Mutating a minibinder against a bacterial glutaredoxin family protein

The target is a bacterial glutaredoxin family protein.

Target sequence: MAQVTVYHQPGCAPCHAVMEYLSRHNVPFTEKNIRTDAQALQELIGLGYSATPVTRIDDQVVLGFDPARLESALRNAGLLS

Starting binder sequence: SNEKKINELISMLIYFAKELAEKAKEEGEEITFETMVKALGEDEDSRKIAEEMREMYENSEEFRKLADKLIERIKEAQ

All structures and all effects of mutation described here are computed predictions, not measurements.

1. M12Y, in the binder's first helix, is predicted to improve binding. Neither the methionine nor the tyrosine keeps up a contact with the target, so the contacts do not explain the gain. The variant carrying Y12 becomes the working design.

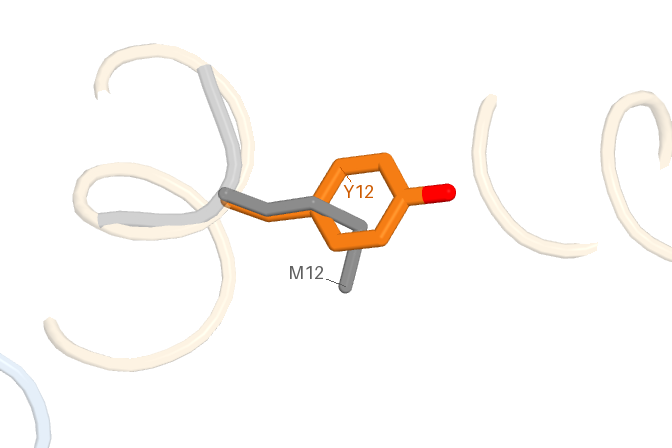
Binder mutation M12Y, with the old side chain gray and the new one orange; target residues, blue in these close-ups, are too distant to be drawn here. Only one of the repeated predictions is pictured each time, with dashes for its possible hydrogen bonds; only those that persist from model to model count as bonds in the text.

2. S11Q/Y15N is predicted to impair binding severely. In the working design's first helix, S11 lies against target I34 and R35 and hydrogen bonds to R35, while Y15 rests on target Q9 and G11 and hydrogen bonds to the G11 backbone. The variant cannot be placed reliably on the target. Glutamine may be too long for the serine's space, or asparagine too small to replace the ring. Neither is kept.

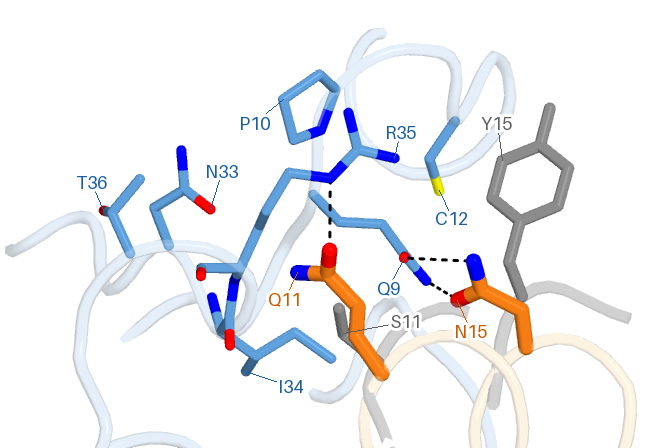
Binder mutations S11Q/Y15N, with target Q9, P10, C12, I34 and R35 among the residues shown.

3. For N7V/S11I/A17L, the prediction is weaker binding. Binder N7 had hydrogen bonded to the backbone of target I34, and S11 to target R35, bonds that hydrocarbon side chains cannot make. The binder now sits differently: V7 grazes target Q42, I11 brushes L41, Q42 and I45, and L17 loses alanine's faint contact with target S50. The polar side chains may have helped to position the first helix. The working design stays as it is.

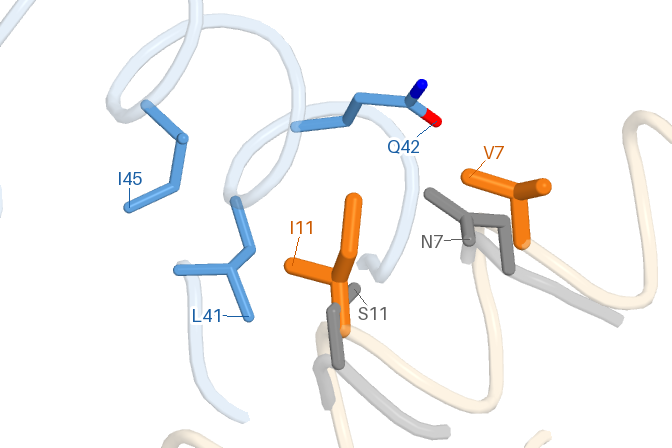
N7V/S11I near target L41, Q42 and I45, with the earlier binder superimposed on the variant's pose.

4. I14V/K69F/I74Y is predicted to be very damaging, and is set aside. Binder I14 normally nestles against the hydrophobic target residues I34, I45 and A51. From the fourth helix, K69 also meets target I45, and I74 just reaches target S50. No dependable pose emerges for the variant. Valine could leave a gap at position 14, or the new rings could crowd their neighbors, but these effects cannot be separated.

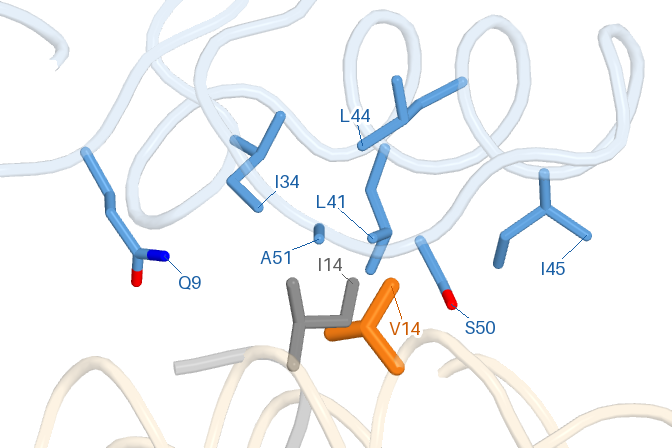
Binder mutation I14V among target residues including I34, L41, I45 and A51.

5. E3L/Y15W/K69I is predicted to impair binding. The binder adopts another pose, in which W15 lies against target I34, L41, L44, I45, S50 and A51 instead of the tyrosine's partners, Q9 and G11. Binder positions 3 and 69 lose their respective contacts with target A38 and I45. Possibly the large indole favors the hydrophobic patch at the expense of the rest of the interface. The variant is dropped.

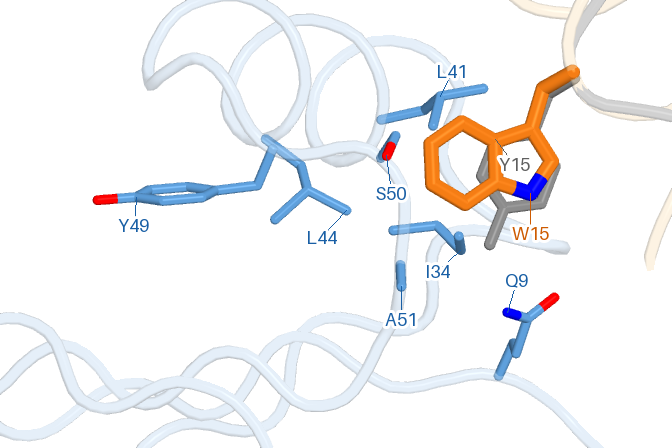
Y15W near target I34, L41, L44, S50 and A51, with the earlier binder superimposed on the variant's pose.

6. With S11D/K69L, predicted binding falls sharply, and the working design stands. The binder's placement becomes uncertain, leaving only the old contacts to reason from: S11 with target I34 and R35, and K69 with target I45. Aspartate might look like a natural partner for arginine, but it is larger than serine and costlier to strip of water. The leucine could also be responsible.

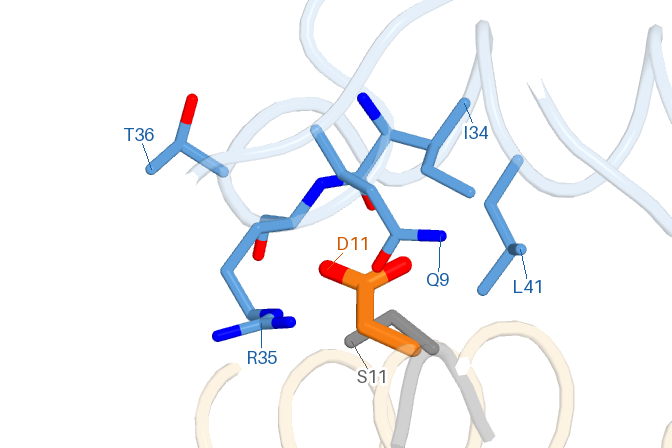
S11D near target I34, R35 and T36, with the variant overlaid on the working design's pose.

7. Y12K/S60N is predicted to be advantageous. Binder K12 now lies against target R35, where tyrosine had no lasting contact, while position 60, in a binder loop, has no steady partner before or after. Lysine and arginine are both positive, so any benefit from their meeting probably comes from the lysine's long, flexible hydrocarbon stem. An indirect contribution from N60 cannot be excluded. Both mutations enter the working design.

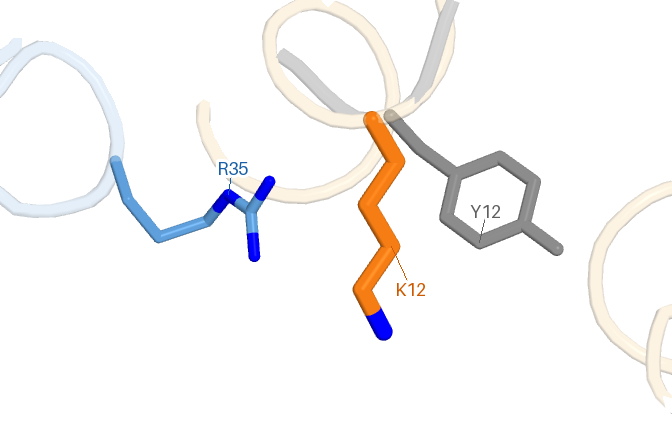
Binder mutation Y12K beside target R35.

8. N7M/I14L/K69F is predicted to weaken binding greatly. Methionine gives up the hydrogen bonds from binder N7 to the backbone of target I34 and R35. Leucine keeps the size of I14 but changes the shape presented to target I34, I45 and A51, and phenylalanine replaces a flexible chain beside target I45. Without a trustworthy pose the cause remains open, although K69F has now appeared in two poor variants. None of the three is retained.

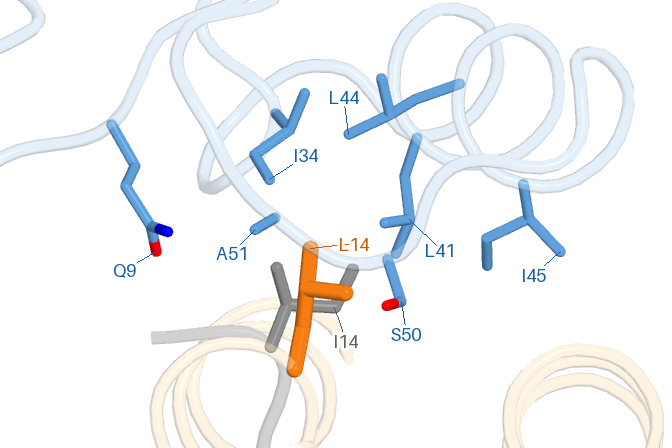
Binder mutation I14L, with target I34, L44, I45 and A51 among its surroundings.

9. K12M/Y15F/R73K is predicted to be highly damaging, and is discarded. In the working design, K12 touches target R35, Y15 hydrogen bonds to the backbone of target G11, and R73 bonds to the backbone of target I45 while resting on G48. Each substitution roughly preserves shape, but together they remove a charge, a hydroxyl and a guanidinium group. The variant has no well-defined pose to show which loss matters.

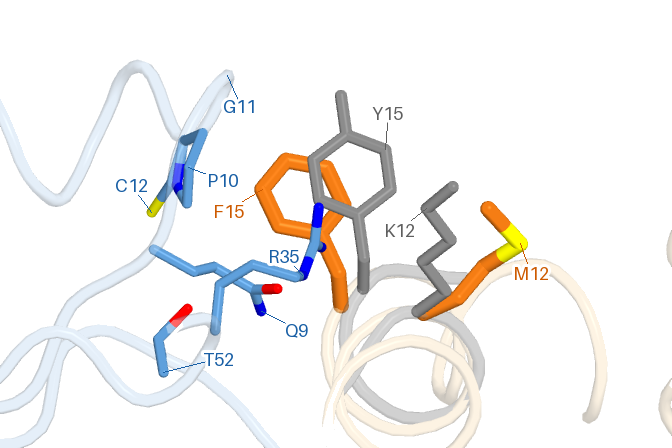
K12M/Y15F near target Q9, G11, C12 and R35, with the variant overlaid on the working design's pose.

10. K12E/L66A/R73V brings a large predicted loss of binding. E12 makes no steady contact, despite a charge opposite to that of target R35. The fourth helix changes partners: V73 meets target L41 and Q42 rather than I45 and G48, and position 66 skims R35 rather than Q42. Binder N7 and S11 also lose their hydrogen bonds to target R35, and I14 parts from target I45. The disruption thus extends well beyond the mutated sites, and the working design is unchanged.

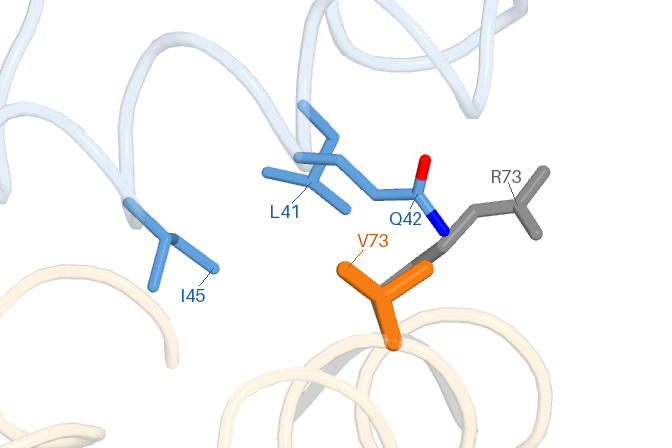
R73V near target L41, Q42 and I45, with the earlier binder superimposed on the variant's pose.

11. S11Q/R73Y is predicted to impair binding heavily and is not adopted. It alters two hydrogen-bonding residues, binder S11 at target R35 and binder R73 at the backbone of target I45, and yields no reliable complex. Glutamine, isoleucine and aspartate at position 11 have all accompanied losses. This suggests that the site suits a small polar side chain, though serine has never been replaced alone.

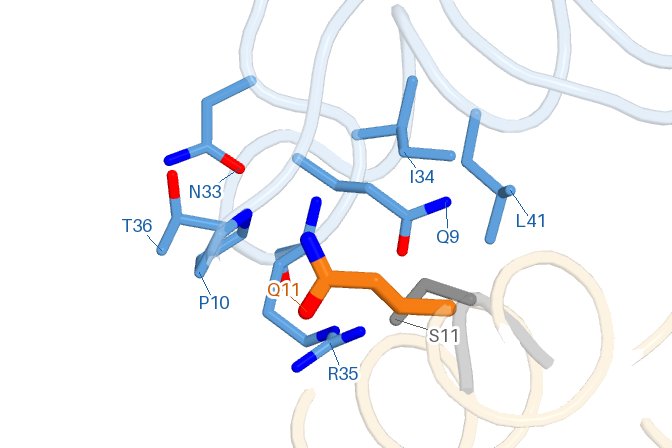
S11Q near target N33, I34, R35 and T36, with the variant overlaid on the working design's pose.

12. After I10R/I74L, binding is predicted to be much weaker. Binder I10 had been seated against target L41, whereas I74 made only glancing contact with target S50. The variant's position is unresolved, but a long, charged arginine facing a leucine is the more plausible cause, since burying a charge without a partner is costly. The working design keeps both isoleucines.

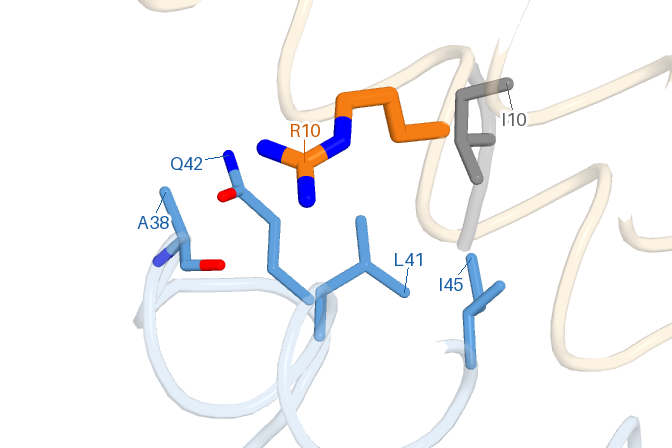
I10R near target A38, L41, Q42 and I45, with the variant overlaid on the working design's pose.

13. I14K/Y15F is predicted to be severely damaging, so neither mutation is taken forward. Lysine brings a charge to the spot where binder I14 meets target I34, I45 and A51. Phenylalanine keeps the ring that faced target Q9 and G11 but lacks the hydroxyl. Charging the hydrophobic patch seems the greater disturbance, although there is no dependable pose to confirm it.

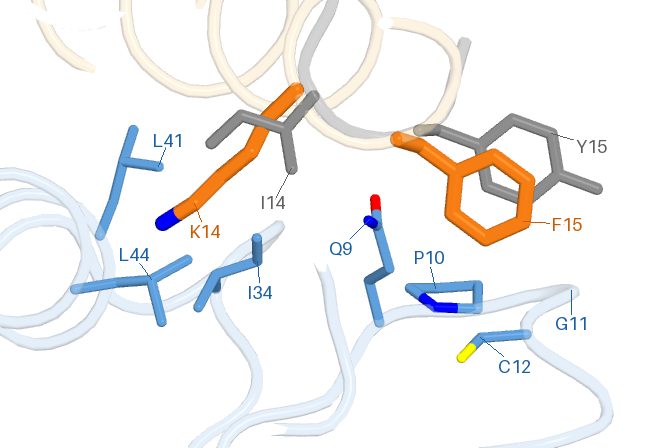
I14K/Y15F near target Q9, G11, C12, I34 and L41, with the variant overlaid on the working design's pose.

14. For K12G/Y15D/R73S, predicted binding drops steeply. Binder G12 hardly reaches target R35, and D15 retains target Q9 but loses both the packing and the hydrogen bond at G11. S73 stays against target G48 and hydrogen bonds to its backbone instead of that of I45. The replacement bond apparently cannot offset the lost packing, and glycine may also loosen the first helix. The variant is left behind.

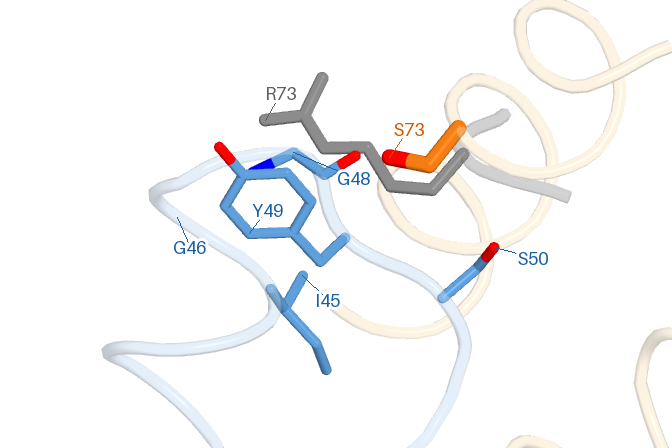
Binder mutation R73S with target I45, G46, G48, Y49 and S50.

15. N7P/Y15F/R73V is predicted to improve binding. All three binder positions give up hydrogen bonds to the target backbone. P7 keeps contact with target A38, F15 covers target C12 as well as Q9 and G11, and V73 settles against the target loop at G48, Y49 and S50. Binder L66, itself unchanged, gains packing against target L41 and Q42. The compact residues at 7 and 73 may let the surfaces fit more closely. Y15F and R73V both appeared in poor variants earlier, so their companions seem to matter, and no single mutation can take the credit. All three join the working design.

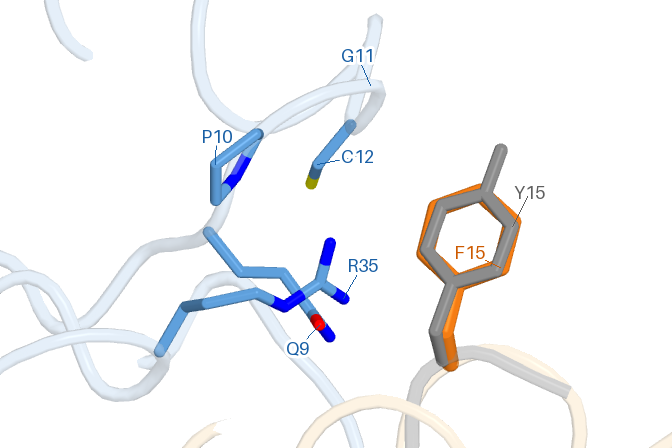
Binder mutation Y15F with target Q9, P10, G11, C12 and R35.

16. I10W is predicted to impair binding drastically. The binder's isoleucine had rested on target L41, and with tryptophan no convincing placement is found. Because this is a lone mutation, the loss belongs to position 10. Hydrophobicity is evidently not enough here, and the indole is probably too bulky for the space. I10 stays.

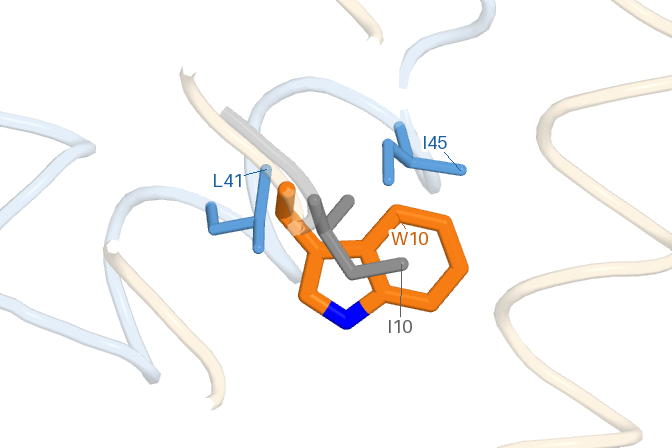
Binder mutation I10W beside target L41 and I45.

17. I6V/F15Q is predicted to do great damage to binding. Binder position 6 only brushes target L41 with either side chain. Q15, however, leaves target Q9, G11 and C12 to hydrogen bond with R35, while binder K12 loses that arginine and L66 loses target L41 and I45. The contacts point to removal of the ring as the likelier cause, with a new hydrogen bond again failing to compensate. The working design retains I6 and F15.

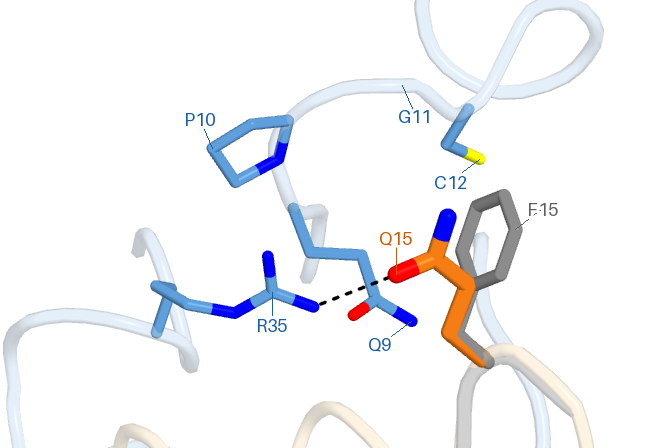
Binder mutation F15Q with target Q9, P10, G11, C12 and R35.

18. P7W is predicted to be strongly damaging, and the proline is kept. Binder P7 makes a compact contact with target A38, whereas the tryptophan variant has no clear bound arrangement. Both asparagine and proline have been accommodated here, so a reasonable inference is that a much larger side chain holds the first helix away from the target.

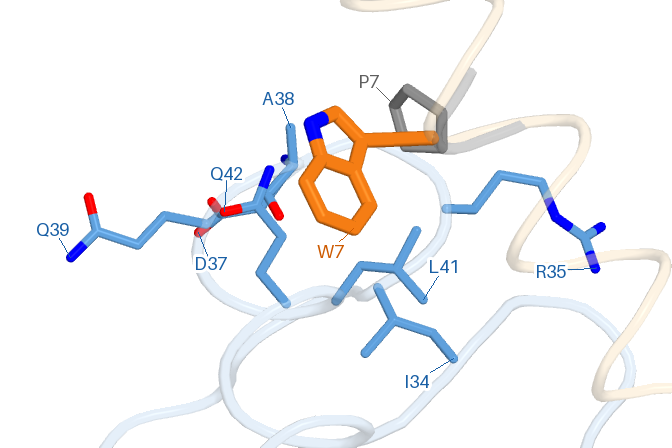
P7W near target I34, R35, A38 and L41, with the variant overlaid on the working design's pose.

The best design overall is variant 15, which differs from the start by N7P/M12K/Y15F/S60N/R73V. It is predicted to bind far better than the starting design, and its interface is modelled with confidence.

Final binder sequence: SNEKKIPELISKLIFFAKELAEKAKEEGEEITFETMVKALGEDEDSRKIAEEMREMYENNEEFRKLADKLIEVIKEAQ

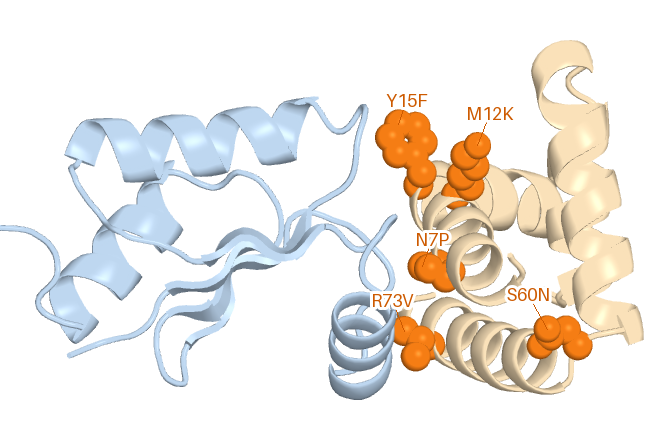
The whole final complex, with the target pale blue, the binder pale orange and the side chains that differ from the start shown as orange spheres.

Against this target, the predictions favor a binder whose first and fourth helices cover the hydrophobic surface formed by target I34, L41, I45 and A51. Isoleucines at binder positions 10 and 14 supply the first helix's share, while L66, K69 and L70 gather around target I45. Around this core, the favored design has a compact proline at 7 against target A38, a small hydrogen-bonding serine at 11 and a lysine at 12 beside target R35, a phenyl ring at 15 over target Q9, G11 and C12, and a valine at 73 against target G48, Y49 and S50. The residues at 7, 15 and 73 are best treated as a set that trades hydrogen bonds for packing.

The predictions argue most clearly against tryptophan at binder positions 7 and 10, each tested alone. With less certainty, because the mutations came in groups, they disfavor a charge at 10 or 14, a reshaped side chain at 14, anything larger than serine at 11, replacement of K69, and either a nonaromatic polar residue or tryptophan at 15. Acidic residues near target R35 bring no predicted gain in the combinations tried, and close-fitting nonpolar side chains appear to serve this surface better than added charge or bulk.